User: Which surface of the target does this nanobody cover? The target is a cation transporter from Bacteroidota, possibly just one domain of it.

Target sequence: MILQATPSEVSLDEVKSKLLDLSEIMKFHDLHVWSLDGNYNVMSVHVRLKQDYKLSEVSDLKEKIRYRLHEESIEHVTIEIGGKDGGCSYGKSKI

Starting nanobody: QVQLVESGGGLVQPGGSLRLSCAASGSSSRVIARGWYRQAPGKQRELVAHITLRGSLAYADSVKGRFTISRDNAKNTVYLQMNSLKPEDTAVYYCNEEGYDLSDDGTDAELKPISWGQGTQVTVSS

Predicted starting complex, target first:
């Protein structure tokens, strides 16, 4: 991992709190925030869910995450979703 | 360090009501949720209800529509209103706080119980 330190306008404590406040989320890992040009903050994160939700429910969850992170000055987030067993469930036959 | 004190348990008839209270003293910088778990004899402790920092609610399916969790931030207290009680609700009810592990390197976190109260007995029988 070679990402920059967190931009000063982004509160990691608020980001972490808003992610874990979603009842579908068990944990996250590899959370990184950086700035592309000083005015555009991006984030990547891997999220493990409490259950193997349907694809439509996962899509809804991703939109909830994007809204909450936009409130914390995150303009774009790349979200990897894993099901209950920790694997990536999106794009697999069970989704 | 947070100390949690439950109250409001007791013996009640089926169909009756009880209101549990959980007062917290002290502070914790990583609390995301407060809630109630219960443990019946010979069973594992299970979530009953929780309320998050931002007001999101979760309930066990077995109590939905009958139990209501709420809080009073000024008193640092969480309540569980239990209506339409059934014998199956008999258990020790524990207040808890949940947060994330402070030993993370800043990129990982998992929601975990931080602290527990001593528990209050709820018995539902005729």

Model: It covers one side of a helix and a nearby strand. The binder's CDR2 meets target Asp21 on the helix, while CDR3 runs along target Met26 to Leu31, pairing backbone with backbone. Numbering is sequential along each chain, with no antibody scheme. All structures and binding effects here are computed rather than measured. Each variant is compared with the parent, the best design up to that point.

User: What does T107W do?

Model: Computed binding goes down. In CDR3, Thr107 makes backbone hydrogen bonds with target Asp30 and Leu31 and rests against His32. The variant has no reliable pose, so I can only infer that an indole is too bulky there.

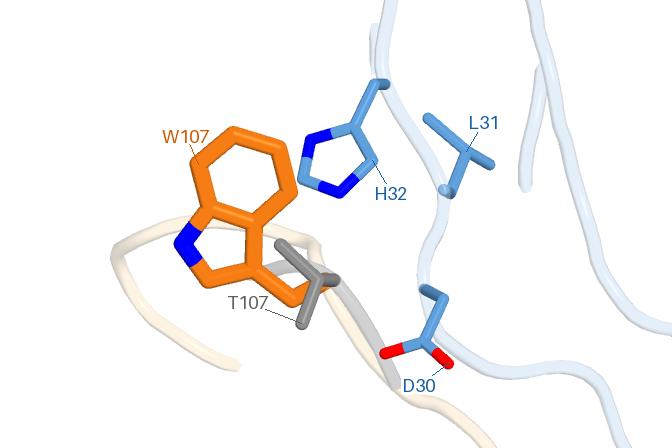
T107W beside target Asp30, Leu31 and His32, with the old side chain gray, the new one orange and target residues blue. Each close-up shows one of several predicted models, with close polar atoms joined by dashes; only those that persist from model to model count as bonds in the text.

User: And R54Y/D108F?

Model: This variant is inferior by the score. Arg54 in CDR2 forms a salt bridge with target Glu14, hydrogen-bonds to Ser17 and touches Asp21. Asp108 in CDR3 lies against target His29 and bonds to the backbone of Asp30. Aromatic rings may suit these polar sites poorly, but the pose is uncertain and neither replacement is isolated.

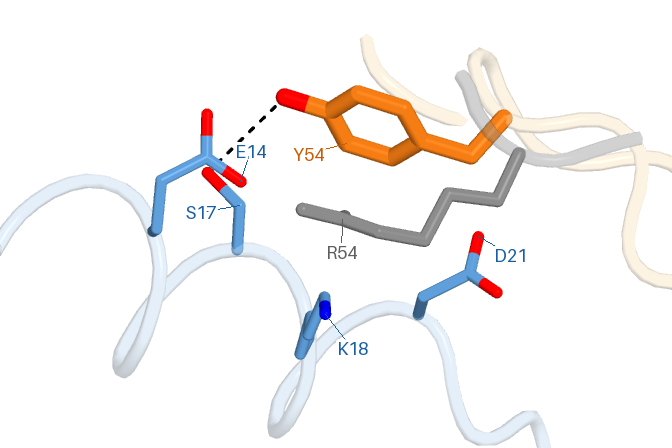
R54Y with target Glu14, Ser17, Lys18 and Asp21.

User: How does S56K/D108Q fare?

Model: It comes out far behind in the prediction. Glutamine removes a negative charge near target Asp30, while lysine replaces the small CDR2 hydroxyl that bonds to target Asp21. Both look reasonable by charge, yet no dependable pose emerges, so size may matter more.

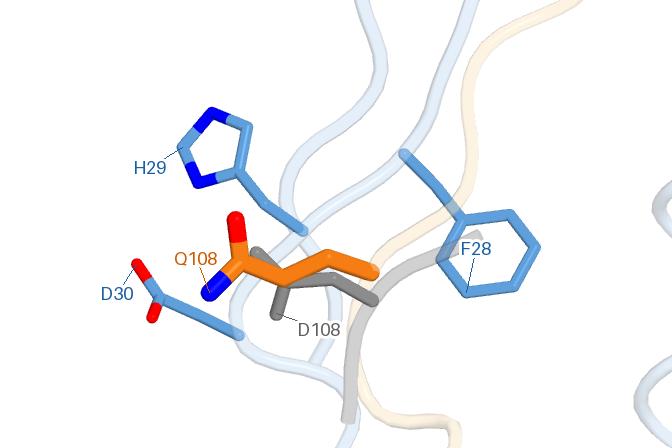
D108Q with target Phe28, His29 and Asp30.

User: What about R30Y/D108Y?

Model: The pair is predicted to be very harmful. The binder's Arg30, in CDR1, has no lasting target contact to lose, whereas Asp108 has its hold on target His29 and Asp30. With the variant's placement unresolved, I cannot assign the damage to either tyrosine.

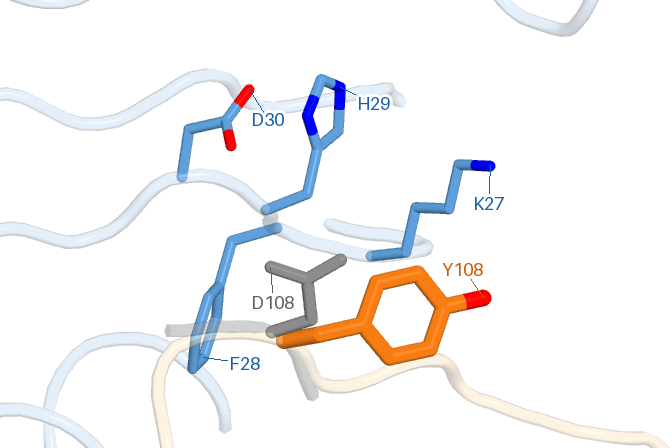
D108Y with target Lys27, Phe28, His29 and Asp30.

User: What happens with D108N/E110D?

Model: The modelled interface deteriorates, and the pose is again uncertain. Asparagine keeps the shape of Asp108 without its charge, and aspartate shortens Glu110, which lies against target Lys27. Even conservative replacements may unsettle this stretch of CDR3.

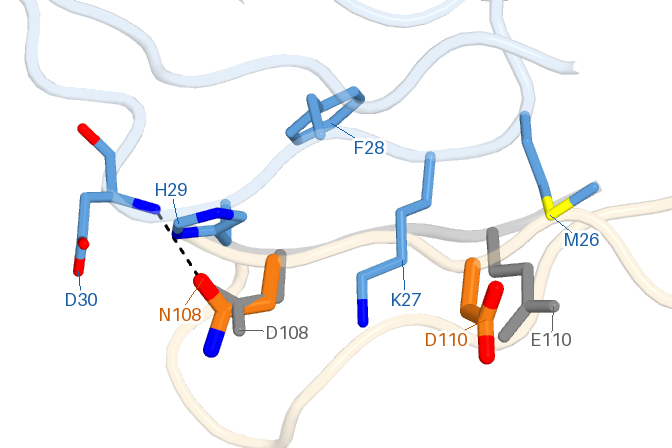
D108N/E110D along target Met26 to Asp30.

User: What does A58I do?

Model: Computed binding goes up, and this becomes the parent. Ala58 in CDR2 makes no consistent contact, but isoleucine reaches target Ser23, Glu24 and Lys50, in two loops. The binder's His50 gains a hydrogen bond to target Ser23, and framework Leu47 meets target Gln51. Binder Ile32 leaves target Leu20, and Arg54 loses its bridge to target Glu14. The larger side chain probably fills a gap, since even polar residues offer carbon to pack against.

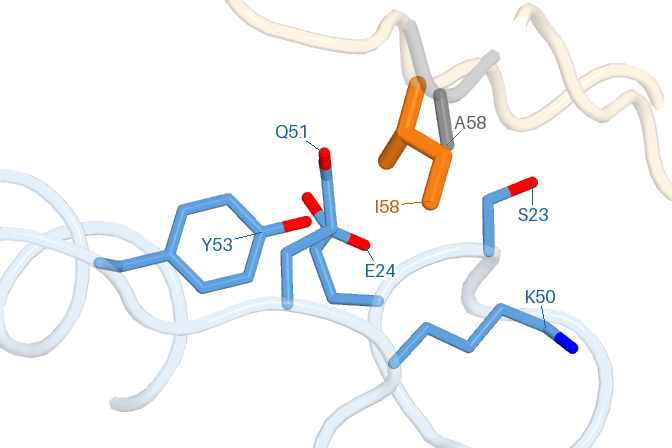
A58I with target Ser23, Glu24, Lys50, Gln51 and Tyr53, the old binder laid onto the new pose.

User: And I58T at the same position?

Model: It is far inferior by the score. Threonine hydrogen-bonds to target Ser23 but gives up isoleucine's packing, and the new contacts of binder Leu47 and His50 vanish too. One polar bond apparently cannot stand in for nonpolar bulk here.

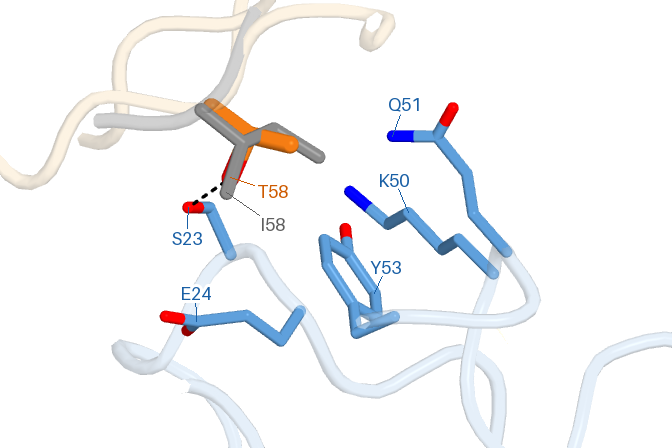
I58T with target Ser23, Glu24, Lys50, Gln51 and Tyr53.

User: How about I51L/D108Y?

Model: This one comes out behind in the prediction. Binder residue 51 only grazes target Ser23 either way. Tyr108 lies against target Lys27 and His29 but loses the bond to the Asp30 backbone, and binder Gly106 loses its bond to target Lys16. New contacts, from Tyr100 to the target's Ile25 backbone and Leu111 to target Lys50, seem not to compensate.

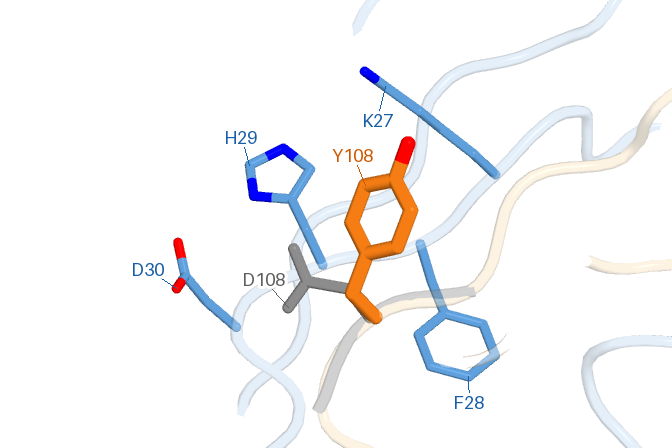
D108Y with target Lys27, Phe28, His29 and Asp30.

User: What is the effect of Y59G?

Model: Computed binding goes down sharply, with no trustworthy pose. Tyr59 in CDR2 bonds to target Gln51 through its backbone, which glycine could also do. Glycine's flexibility may loosen the segment carrying Ile58.

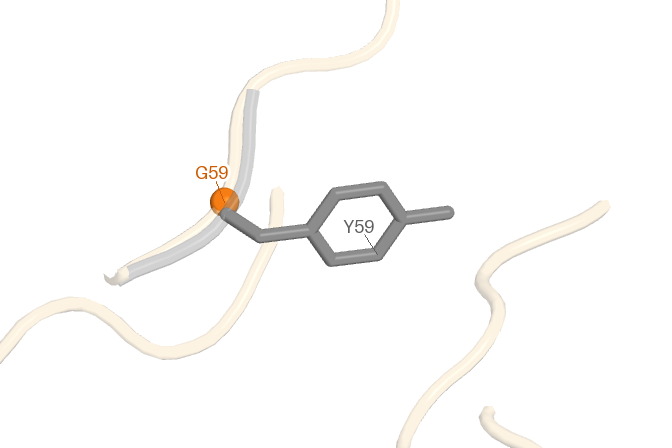
Y59G, with the variant laid onto the parent's pose and no target residue near enough to draw.

User: And R34Q/R54K?

Model: The modelled interface improves, so both replacements carry forward. Binder residue 34, in CDR1, has no steady contact before or after. Lys54 gives up arginine's hydrogen bonds to target Ser17 and Asp21 but forms a salt bridge with Asp21. That charge pairing is a plausible cause, though R34Q could contribute indirectly.

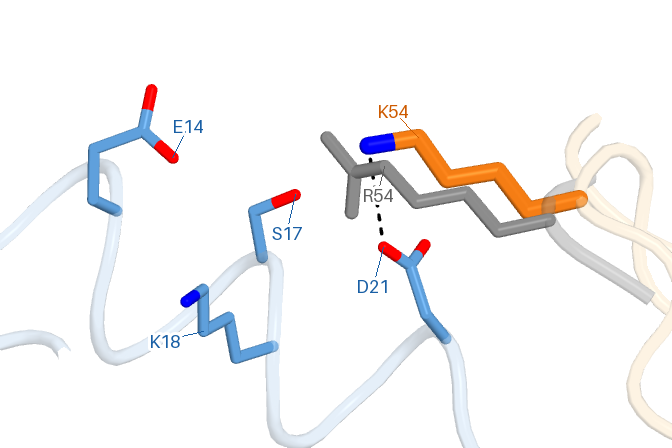
R54K with target Glu14, Ser17, Lys18 and Asp21.

User: What comes of S56A/L102E?

Model: It falls far behind in the prediction and cannot be placed reliably. In this parent, Ser56 nestles against target Leu22 and Ser23, bonding to Ser23 through both backbone and hydroxyl. Alanine removes that hydroxyl. Glutamate puts a charge in CDR3 where Leu102 brushes target Lys16 and Phe28. Either could be costly.

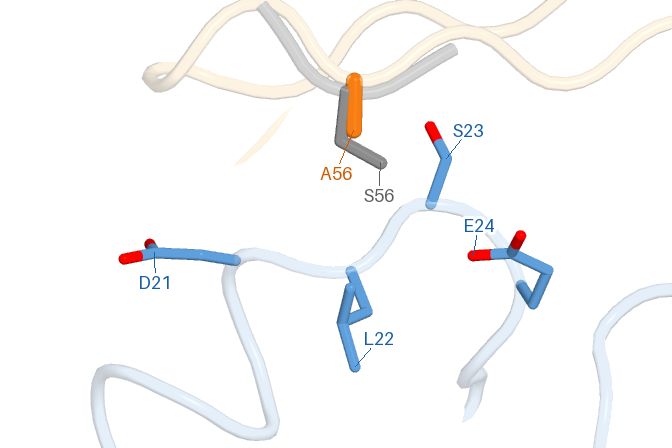
S56A with target Asp21 to Glu24, the variant laid onto the parent's pose.

User: How does I58M compare?

Model: It is predicted to be harmful. Methionine touches the same target residues as isoleucine does in this parent: Ser23, Glu24, Lys50 and Gln51. However, binder Tyr37 loses a hydrogen bond to target Lys50, and binder His50 loses its backbone bond to target Ser23. A stiffer, branched hydrocarbon may seat these neighbors better.

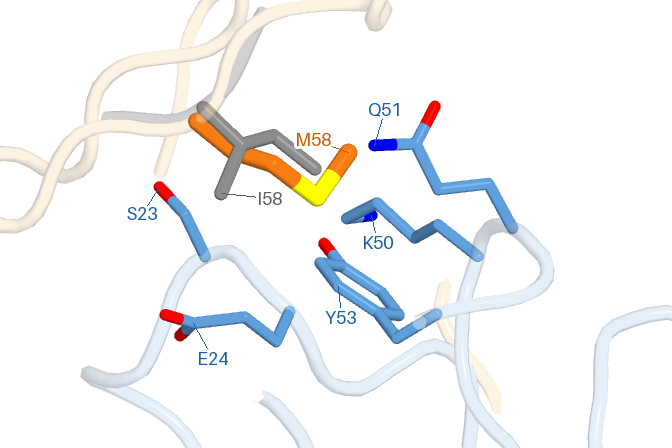
I58M with target Ser23, Glu24, Lys50, Gln51 and Tyr53.

User: What about T52S/Y100W?

Model: The variant is inferior by the score. Thr52 in CDR2 bonds to the backbone of target Asp21 and sits against Asp21 and Ser23. Serine holds none of this, and binder His50 also lets go of target Ser23. In CDR3, Trp100 extends tyrosine's contact with target Leu20 to Ile25 and Met26, adding a bond to the Leu20 backbone, while binder Leu102 also reaches Leu20.

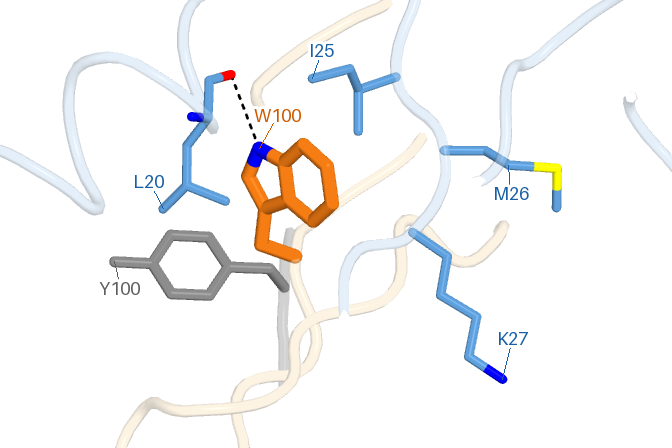
Y100W with target Leu20, Ile25, Met26 and Lys27.

User: And Y100W alone?

Model: It is predicted to be harmless, with about the same result, so the parent stays. Tryptophan again bonds to the target's Leu20 backbone and covers Leu20, Ile25 and Met26, plus Lys27. But binder Gly106 loses its bond to target Lys16, and Glu110 its salt bridge with target Arg48, so gains and losses may cancel. This points to T52S as the liability in the pair, perhaps because threonine's methyl group helps seat CDR2.

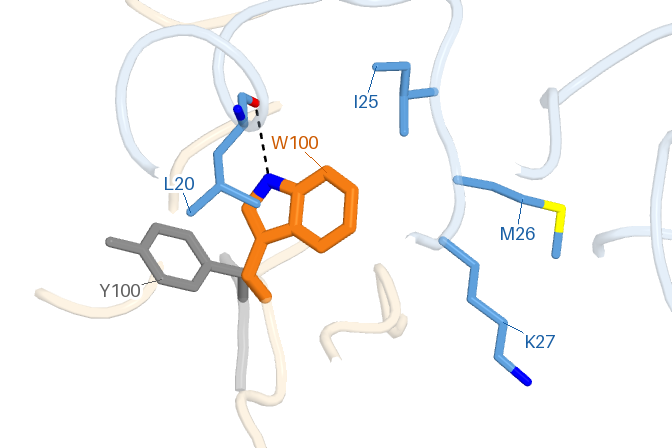
Y100W on its own, with target Leu20, Ile25, Met26 and Lys27.

User: What does Y59D do?

Model: Computed binding is essentially unchanged, and the parent keeps tyrosine. Aspartate preserves the backbone bond to target Gln51, although framework Lys64 loses its salt bridge with target Glu57. The ring appears dispensable, which fits the idea that glycine's problem is flexibility.

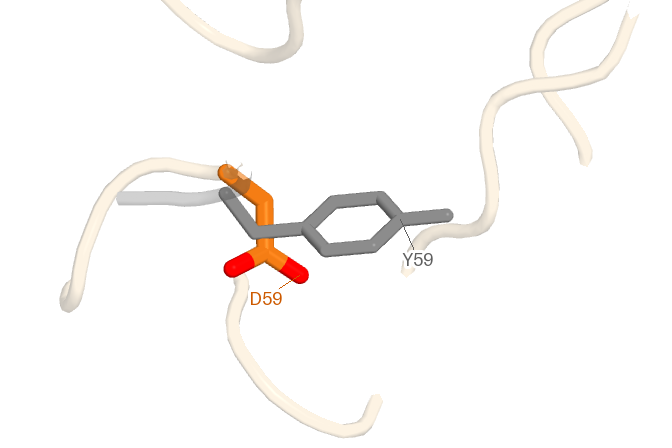
Y59D, with no target residue near enough to draw.

User: How does T52I/S56K fare?

Model: The modelled interface deteriorates severely, leaving no credible pose. Both replacements remove hydroxyls that bond to the target's backbone, at Asp21 and Ser23 respectively, and both add bulk. This closely fitted part of CDR2 probably has little spare room, though their separate effects are unknown.

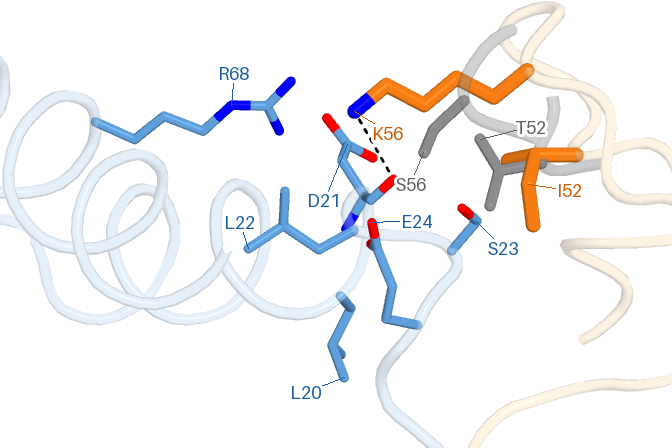
T52I/S56K with target Leu20 to Glu24 and Arg68.

User: And I51G/L111V?

Model: It comes out ahead in the prediction and becomes the parent. Gly51 still only skims target Ser23, and Val111 keeps leucine's packing and backbone pairing with target Met26. Binder Thr52 gains a backbone bond to target Ser23, while Tyr37 loses its bond to target Lys50. Glycine may let CDR2 settle, and valine generally favors strands, but the contacts do not show which matters.

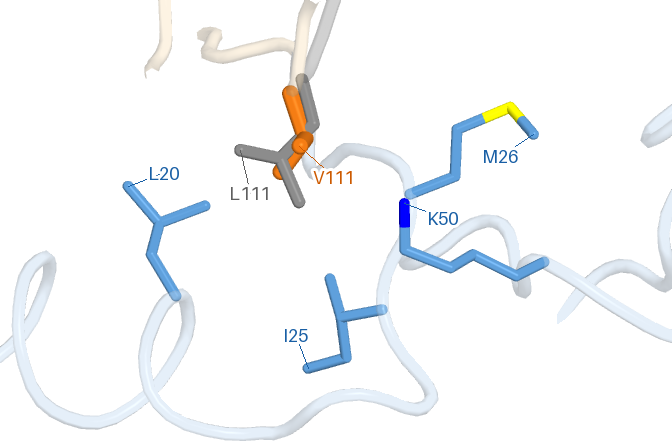
L111V with target Leu20, Ile25, Met26 and Lys50.

User: What happens with K54R/V111L?

Model: Computed binding goes down. Arg54 still touches target Asp21 but lacks lysine's salt bridge, and Leu111 keeps the backbone pairing with target Met26 but no longer packs against it. This supports keeping lysine and valine together without separating their contributions.

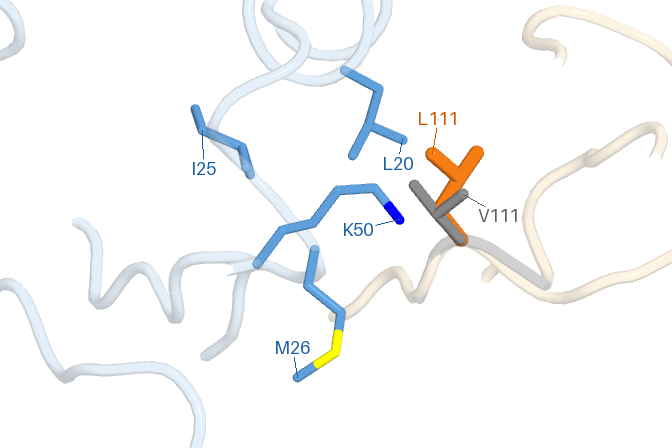
V111L with target Leu20, Ile25, Met26 and Lys50.

User: Which design stands best overall?

Model: The one carrying R34Q/I51G/R54K/A58I/L111V. It is far superior to the start by the score, and its predicted interface is confident, though real binding is unknown.

Final sequence: QVQLVESGGGLVQPGGSLRLSCAASGSSSRVIAQGWYRQAPGKQRELVAHGTLKGSLIYADSVKGRFTISRDNAKNTVYLQMNSLKPEDTAVYYCNEEGYDLSDDGTDAEVKPISWGQGTQVTVSS

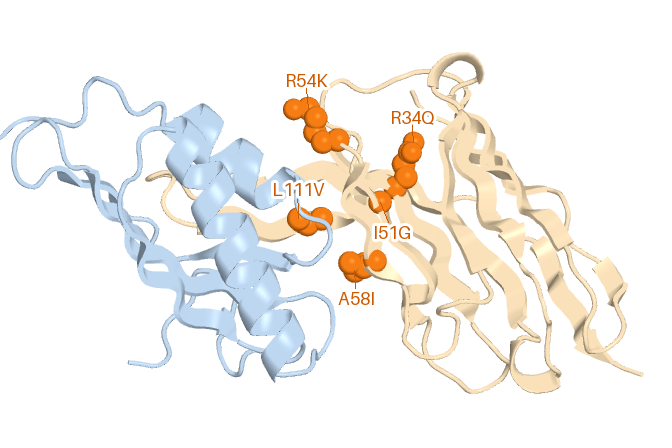
The whole final complex, with the target pale blue, the binder pale orange and side chains that differ from the start as orange spheres.

User: So what does this target want from a binder?

Model: The predictions favor a close CDR2 fit around target Asp21 to Glu24. That means small hydroxyl side chains at binder positions 52 and 56, with threonine preferred at 52, binder His50 bonding to target Ser23, and probably lysine at 54 to pair with target Asp21. The clearest single preference is isoleucine at 58, against target Ser23, Glu24, Lys50 and Gln51, where alanine, threonine and methionine all trail it.

They also favor CDR3 backbone pairing from target Met26 to Leu31, with Thr107, Ala109 and probably valine at 111, plus an aromatic residue at 100 over target Leu20. Asp108 is worth keeping despite the nearby target Asp30, since every variant replacing it falls behind, although always alongside another replacement.

The predictions argue against tryptophan at 107, glycine at 59 and, less certainly, bulky residues at 52 and 56. Extra contacts alone do not seem to help when they come at the cost of existing bonds.